# Variants of an antibody Fv on a bacterial methyltransferase

The target is a bacterial protein-glutamate O-methyltransferase, possibly one domain of it. The binder is an antibody Fv made of a heavy-chain domain (VH) and a light-chain domain (VL). The structures are modelled, and every effect on binding described here is a computed judgement of the interface, not a laboratory result.

Target sequence: MISAVRMFSNNFTSAQNQQRQDMINQRYNEIYSHELAHQRAGGSLAGGIVIERDANGIPVGGHVPIKMPALDKNNPDKTIKDANTVISSAMAPSDPSDQDYKVANQARSIKSQAEAYKNTHPEVGQKLDVRG

Starting design: VH: EVQLQESGPSLVKPSQTLSLTCSVTGDSDTSRRVSWIRKFPGNKLEYMGYITYLGFTRYHPSLKSRISITRDTSKNQYYLQLNSVTTEDTATYYCASKKLAVWGAGTTVTVSS VL: DIVLTQSPATLSVTPGDSVSLSCRASQSIVINLHWYQQKSHESPRLLIKYAKTLESGIPSRFSGSGSGTDFTLSINSVETEDFGMYFCQQGVQAPVTFGGGTKLEIK

Predicted complex (target, then binder):
Amino acid sequence: MISAVRMFSNNFTSAQNQQRQDMINQRYNEIYSHELAHQRAGGSLAGGIVIERDANGIPVGGHVPIKMPALDKNNPDKTIKDANTVISSAMAPSDPSDQDYKVANQARSIKSQAEAYKNTHPEVGQKLDVRG
Amino acid sequence: EVQLQESGPSLVKPSQTLSLTCSVTGDSDTSRRVSWIRKFPGNKLEYMGYITYLGFTRYHPSLKSRISITRDTSKNQYYLQLNSVTTEDTATYYCASKKLAVWGAGTTVTVSS
Amino acid sequence: DIVLTQSPATLSVTPGDSVSLSCRASQSIVINLHWYQQKSHESPRLLIKYAKTLESGIPSRFSGSGSGTDFTLSINSVETEDFGMYFCQQGVQAPVTFGGGTKLEIK
């Protein structure tokens, strides 16, 4: 009885450990692939990929920090360019999360503010010198 | 449990607008995303675009100027509109959900004079 | 766009043969590669998700392998119901793309 129970437990535990590790690896790779799409499209505005884990160390999510621009009234064209990069980063995965859509919409709002500023201050957007 | 079914005309004339409906049934909430895919003669598949449960859309770049995907949440229906069709738009059209795990039966649309 | 290249275009086999179908991605998709079967007059059927995970209800004679850019669908002992089209699909980066397909036909 004891040997049979111990033998069954040992075999089942070894198989369960391999299945658990395969599940963890699959979860990691799913999350990493999603975040890699963000990072690739975010360029210099994107930070490193962060994998979020539960108390048992199992991957449950991820993110890529992105530098959200603010309206620069001295350089609204740069604000527009950076906002477009954030939009591209947020929407780069084929299955963006709810948070990704929120980030994209925030960047679209900032882009619109910079465009409106240019329309009411045309000399800022049409300077001929090389200041940036 | 979730079932999708496409409906619409089987024949559309060139330069007209193709309009299709995807009806979603089942006893659970709709998926977070409904996609449209088409299969051309010669077995080439093209992902056309999607709409999310929040109403966000994304379209294949080659179609962006003439495609529209919309929905009616009260009817649990999703709509594909493709403007200015040509014979090159002749295909079997599918809607799909659950990250493309569940597909409708498909509807064949011929674009011909 | 991420291009998926499937080979061969056509594979003629006798029931009982074991076969492998190839899908190569133009850039790394890690494991975000999915396999579909489509028989005549039917909708695509998901077989394998995330390179190697068998979808519920799919016979165990189907298996998937690979990561990065090179992926393989294997069918151990092909059965008569397996003949049809096979497509790979990537779902990591927009736009979603499909391979050109492999036709599995009876010799």

Residues are numbered sequentially along each chain. In the starting model, VL lies mainly along target helix residues 22 to 37. Its Val30 packs on target Tyr32, its Tyr50 on Glu30, and its Thr53 hydrogen-bonds to Gln26. VH covers the loop at 93 to 96 and the helix beyond it, where its Arg32 forms a salt bridge with target Asp98 and its Tyr50 hydrogen-bonds to Tyr101. VH Arg58 and the third VL loop (CDR-L3) hold backbone groups around target residues 91 to 94.

Each variant is compared with the reference, the best design so far. The starting design is the first reference.

## VL I31N

What does a polar asparagine do in place of isoleucine at VL position 31, in CDR-L1?

Prediction: I31N is predicted to be harmless, and the reference stays as it is. Ile31 packs on target Asn29, and so does Asn31. That shared contact probably explains the small effect.

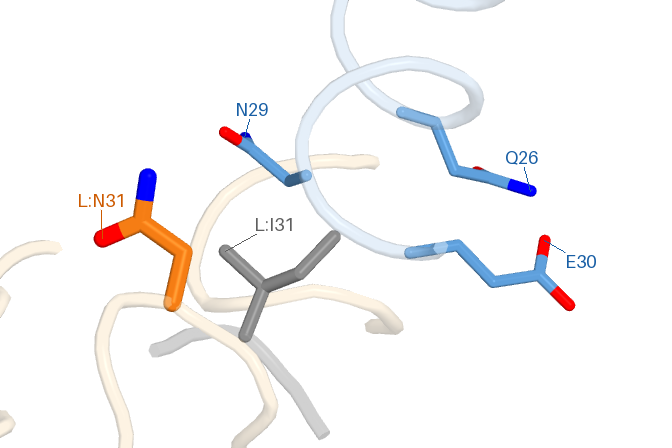
Close-up of VL I31N near target Gln26, Asn29 and Glu30, with the old side chain gray, the new one orange and the target's residues blue. Throughout, dashed lines are the polar contacts of just the one model drawn; the text goes by what most predictions agree on, which may be fewer bonds.

## VL A94L

VL Ala94 sits in CDR-L3. What follows from exchanging it for the larger leucine?

Prediction: this mutation is predicted to be harmful, so the reference is kept. Ala94 shares a backbone-to-backbone hydrogen bond with target Ala92. With Leu94 the model finds no dependable placement, so there are no new contacts to compare. The added bulk may not fit here.

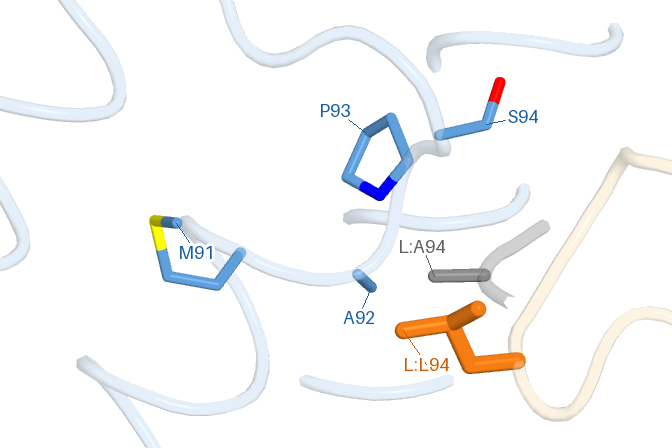
Close-up of VL A94L near target Met91, Ala92, Pro93 and Ser94.

## VH R33W with VL Y50F and T53N

Three mutations arrive together: R33W in CDR-H1, and Y50F and T53N in CDR-L2. How does the set compare with the reference?

Prediction: together they are predicted to be harmless, and the reference does not change. VH Arg33 hydrogen-bonds to the backbone of target Ser94 and packs on Asp95; Trp33 keeps only the packing. VL Phe50 still packs on Glu30, as Tyr50 does, and VL Asn53 keeps the hydrogen bond to Gln26. Most contacts survive, which fits the result, but the separate effects cannot be told apart.

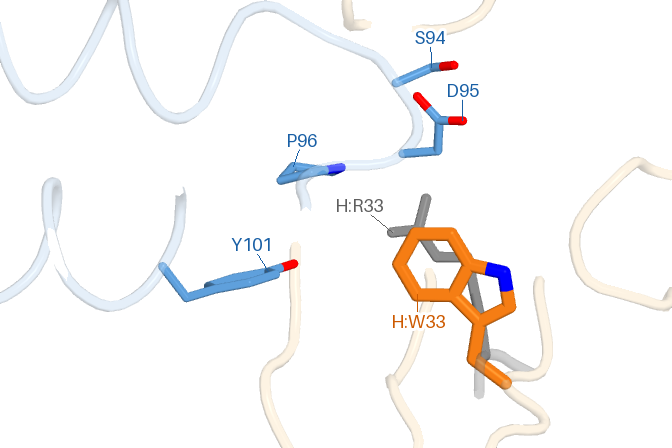
Close-up of VH R33W near target Ser94, Asp95, Pro96 and Tyr101.

## VL T53R

Now VL position 53 receives a long, positively charged arginine, alone. What changes?

Prediction: T53R is predicted to be helpful, and it is carried into the new reference. Thr53 hydrogen-bonds to target Gln26. Arg53 gives that up for a salt bridge with Glu30, although it also lies near the like-charged Arg27. Elsewhere, VL Ile31 gains packing on Glu30, while VH Arg33 loses its hydrogen bond to the Ser94 backbone. The likely benefit is the pairing of opposite charges at Glu30.

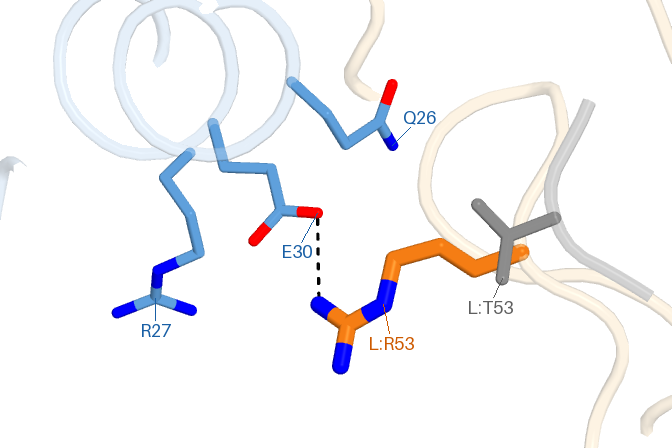
Close-up of VL T53R near target Gln26, Arg27 and Glu30.

## VH Y50F

VH Tyr50 is in CDR-H2. Does removing its hydroxyl matter?

Prediction: the change is predicted to be harmless, and the reference stands. Tyr50 hydrogen-bonds to target Tyr101; Phe50 cannot, and packs on Met91 instead. VH Arg33 also regains its bond to the Ser94 backbone. These gains may offset the lost hydrogen bond.

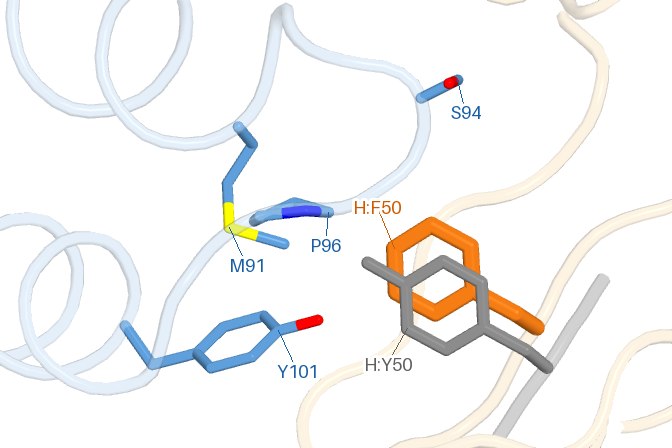
Close-up of VH Y50F near target Met91, Ser94, Pro96 and Tyr101.

## VH Y53V

What if VH Tyr53, also in CDR-H2, becomes the smaller, nonpolar valine?

Prediction: Y53V is predicted to be harmless, leaving the reference unchanged. Tyr53 hydrogen-bonds to target Asp98, whereas Val53 makes no lasting contact with the target. That bond therefore seems to contribute little.

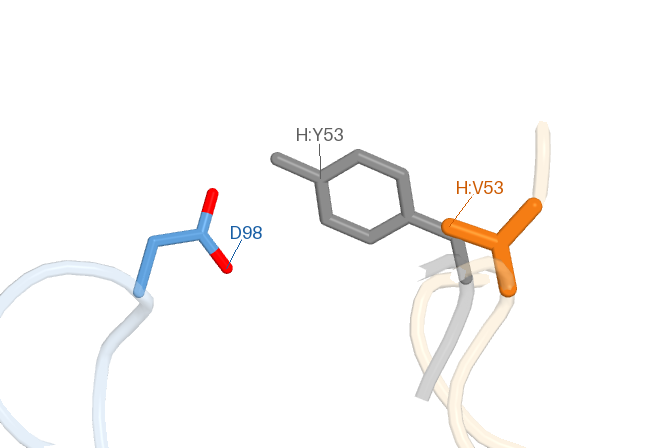
Close-up of VH Y53V near target Asp98.

## VH F56Y

At VH position 56, in CDR-H2, tyrosine replaces phenylalanine. What does the extra hydroxyl do?

Prediction: a helpful effect is predicted, and F56Y joins the reference. Both the old and the new ring pack on target Tyr101, and no new hydrogen bond appears. The contacts do not explain the gain.

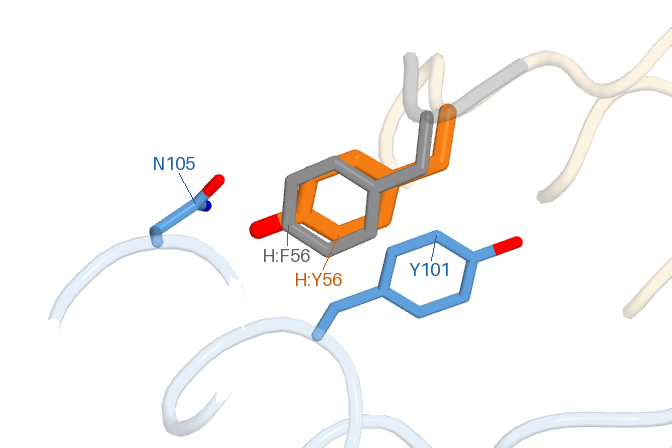
Close-up of VH F56Y near target Tyr101 and Asn105.

## VH R32Y and Y50W with VL S28R

This variant combines R32Y in CDR-H1, Y50W in CDR-H2 and S28R in CDR-L1. Where does it land against the reference?

Prediction: the combination is predicted to be harmful, and none of it is kept. VH Arg32 has a salt bridge with target Asp98; Tyr32 has no lasting contact. VH Trp50 loses the hydrogen bond to Tyr101 but still packs on it, and adds packing on Pro96 and a hydrogen bond to the Ser94 backbone. VL Arg28 keeps the bond that Ser28's backbone makes to Arg40. VL Val92 gains packing on Ser33, and VH Tyr53 loses its bond to Asp98. The missing charge pair is a plausible cause, but no single mutation is isolated.

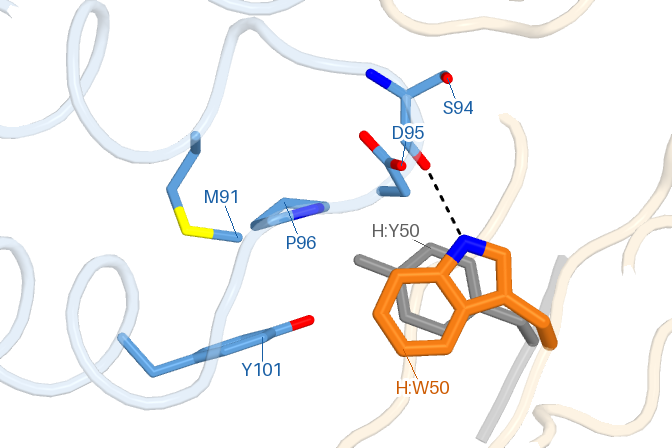
Close-up of VH Y50W near target Met91, Ser94, Asp95, Pro96 and Tyr101.

## VL V30A

VL Val30, in CDR-L1, is trimmed to alanine. How much does this small cut matter?

Prediction: V30A is predicted to be strongly harmful, so valine stays in the reference. Val30 packs on target Asn29, Tyr32 and Ser33. With Ala30 the model no longer settles on a reliable position for the binder. Losing nonpolar surface at this spot is the likely reason.

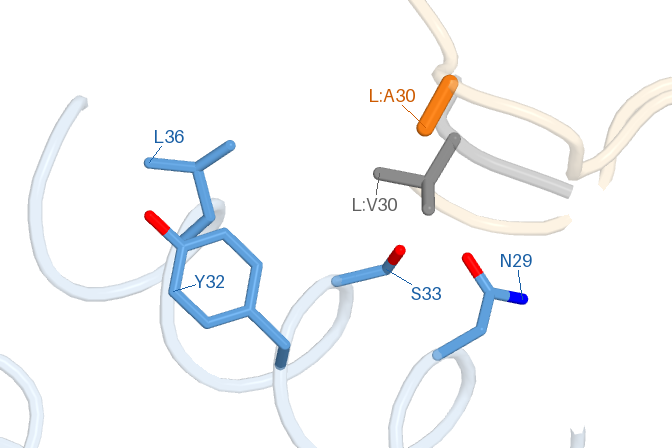
Close-up of VL V30A near target Asn29, Tyr32, Ser33 and Leu36.

## VL V92Y

What does a large aromatic ring do in place of valine at VL position 92, in CDR-L3?

Prediction: V92Y is predicted to be helpful and becomes part of the reference. Val92 shares a backbone-to-backbone hydrogen bond with target Ser94. Tyr92 keeps it, and also packs on Ser33 and Ala37. VL Arg53 now packs on Arg27. Three contacts disappear: VH Tyr53 to Asp98, VL Ser28 to Arg40, and VL Val30 to Tyr32. The larger side chain's extra cover of the helix probably outweighs them.

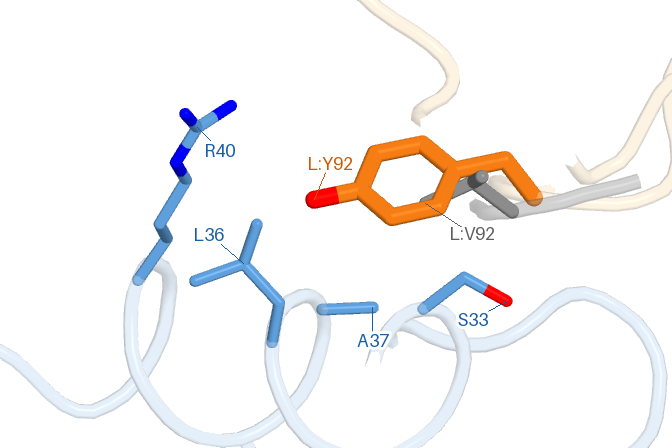
Close-up of VL V92Y near target Ser33, Leu36, Ala37 and Arg40.

## VH L54K and T57L with VL I31K

Here L54K and T57L in CDR-H2 come with I31K in CDR-L1. What do the three do together?

Prediction: as a set they are predicted to be helpful, and all three enter the reference. VH Leu54 packs on target Asp98, while Lys54 forms a salt bridge with it. VH Thr57 only grazes Tyr101; Leu57 makes a hydrogen bond to it through its backbone. VL Lys31 keeps the packing on Asn29 but loses that on Glu30. Elsewhere, VH Lys99 gains a salt bridge with Glu30, while VL Tyr50 and Lys52 lose contacts with Gln26. New charge pairs may help, but credit cannot be divided among the mutations.

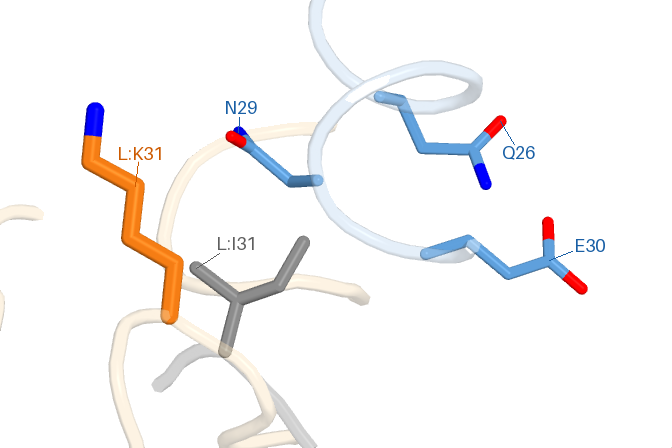
Close-up of VL I31K near target Gln26, Asn29 and Glu30.

## VH R58Y

VH Arg58 lies in CDR-H2. Can tyrosine take its place?

Prediction: R58Y is predicted to be harmful, and the reference keeps arginine. The Arg58 side chain hydrogen-bonds to the backbone of target Met91 and Pro93 and packs on Met91. Tyr58 has only a faint contact with Tyr101. VL Tyr92 also loses its backbone bond to Ser94, while VH Lys54 gains packing on Asp98. The lost hydrogen bonds probably account for the drop.

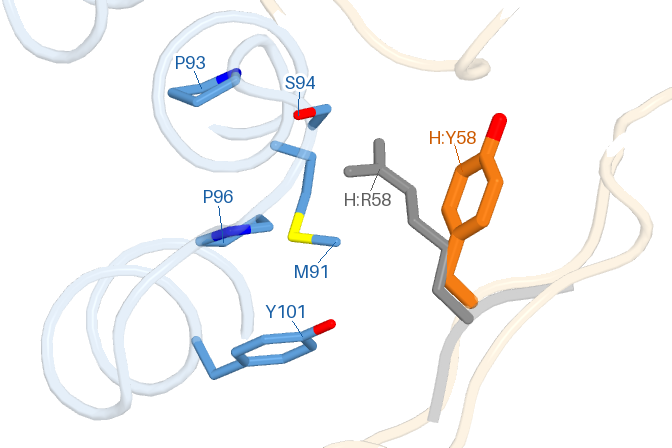
Close-up of VH R58Y near target Met91, Pro93, Ser94, Pro96 and Tyr101.

## VH V34W

VH Val34, in CDR-H1, is replaced by the much larger tryptophan. Does the interface respond?

Prediction: V34W is predicted to be harmless, and the reference is retained. Neither residue has a lasting contact with the target, which fits the small effect. The one change noted is that VH Lys54 also packs on Asp98.

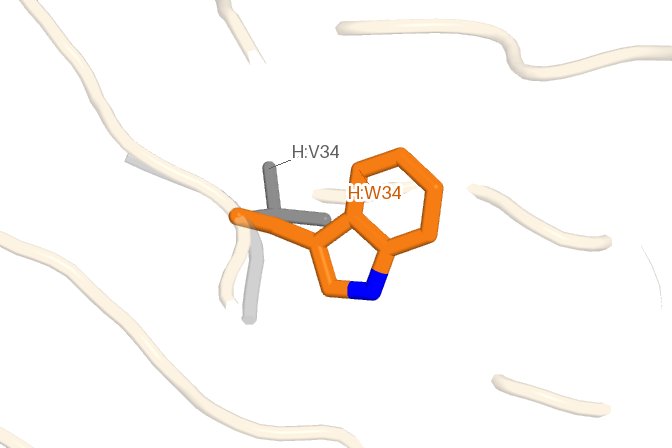
Close-up of VH V34W, with no target residue close enough to be drawn.

## VL K49L

VL Lys49 belongs to the framework, outside the CDR loops. What does swapping its charge for a nonpolar leucine do?

Prediction: harmless is the predicted effect of K49L, and the reference remains. Lys49 has only a marginal contact with target Gln26, and Leu49 has none that lasts. There was little to lose.

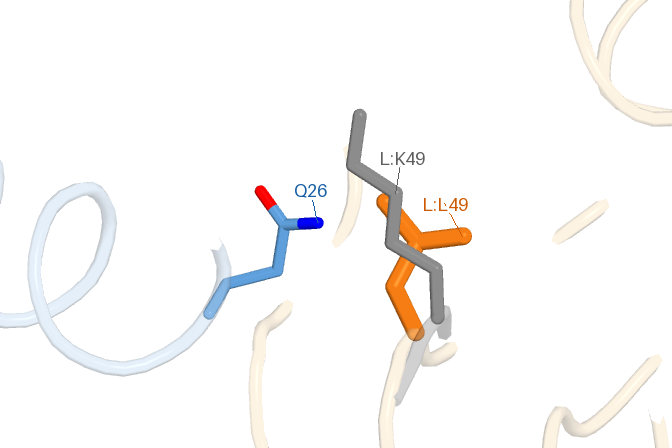
Close-up of VL K49L near target Gln26.

## VH Y50F in the current reference

The earlier Y50F mutation is now made in a reference with different neighbors. Is the answer the same?

Prediction: Y50F is again predicted to be harmless, and tyrosine stays in the reference. Tyr50 both hydrogen-bonds to and packs on target Tyr101. Phe50 loses the bond, keeps the packing and adds Pro96. Retained aromatic packing may make up for the lost polar contact.

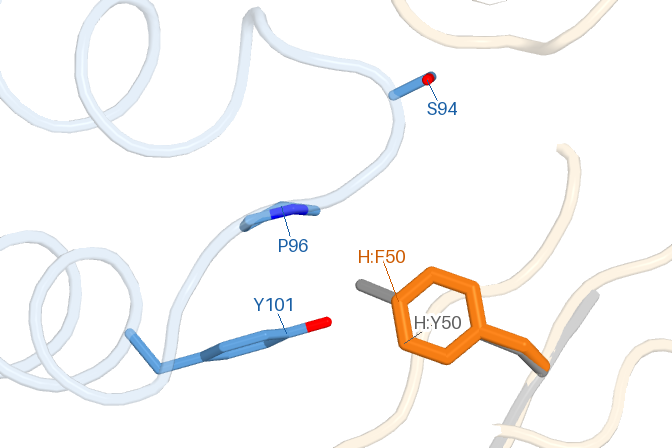
Close-up of VH Y50F near target Ser94, Pro96 and Tyr101.

## VL A94K

VL position 94 is tested with a long, charged lysine. How does it compare with alanine?

Prediction: A94K is predicted to be strongly harmful, and the reference keeps Ala94. Alanine's backbone bond to target Ala92 has no dependable counterpart, because the model again finds no trustworthy placement. As with leucine, size is the likely problem.

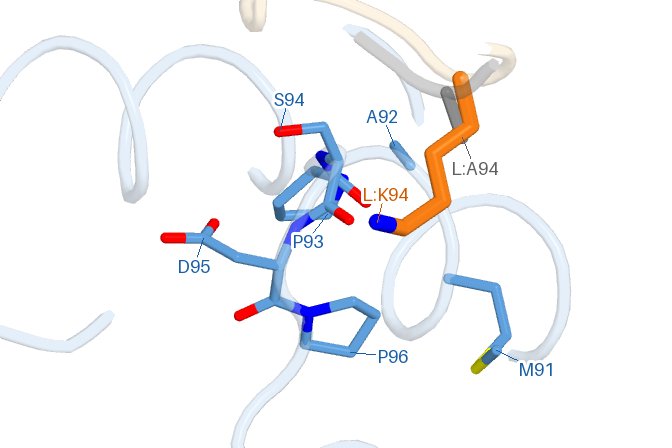
Close-up of VL A94K, laid onto the earlier design's pose, near target Met91, Ala92, Pro93, Ser94, Asp95 and Pro96.

## The final design

The best design is the last reference, carrying VH L54K, F56Y and T57L and VL I31K, T53R and V92Y. Compared with the starting design, these mutations together are predicted to be strongly helpful, and the modelled interface is confident. Whether it binds in reality is unknown.

Final design: VH: EVQLQESGPSLVKPSQTLSLTCSVTGDSDTSRRVSWIRKFPGNKLEYMGYITYKGYLRYHPSLKSRISITRDTSKNQYYLQLNSVTTEDTATYYCASKKLAVWGAGTTVTVSS VL: DIVLTQSPATLSVTPGDSVSLSCRASQSIVKNLHWYQQKSHESPRLLIKYAKRLESGIPSRFSGSGSGTDFTLSINSVETEDFGMYFCQQGYQAPVTFGGGTKLEIK

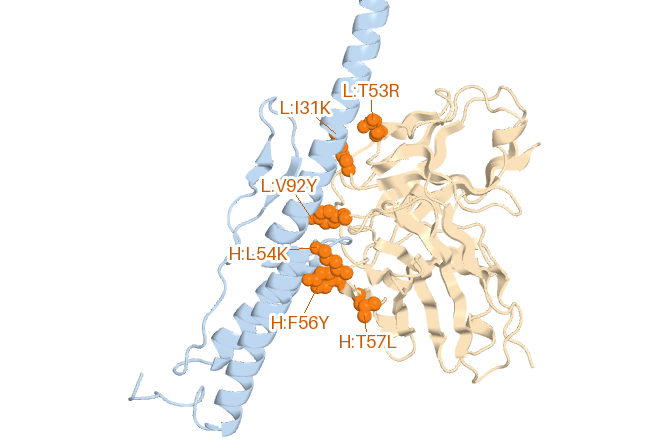
The whole final complex, with the target pale blue, the binder pale orange, and the side chains that differ from the start shown as orange spheres.

## What this target wants from a binder

Along the target's first helix, the predictions favor a nonpolar side chain larger than alanine at VL 30, where valine works, and a tyrosine at VL 92. They also favor arginine at VL 53, near Glu30.

Around target residues 91 to 94, they favor arginine at VH 58, which reaches backbone groups, and a small residue at VL 94. Both larger replacements there, one nonpolar and one charged, are predicted to be harmful.

Near Asp98 and Tyr101, tyrosine is favored over phenylalanine at VH 56, for reasons the contacts leave open. Lysine at VH 54 suits acidic Asp98, but it was tested only alongside VH T57L and VL I31K. Arginine at VH 32 may matter too, though its replacement was also tested only in a group.

Other positions look forgiving: VH 50 accepts phenylalanine, VH 53 valine, VH 34 tryptophan and VL 49 leucine. The main things to avoid are bulk at VL 94, trimming VL 30, and giving up the hydrogen bonds of VH Arg58.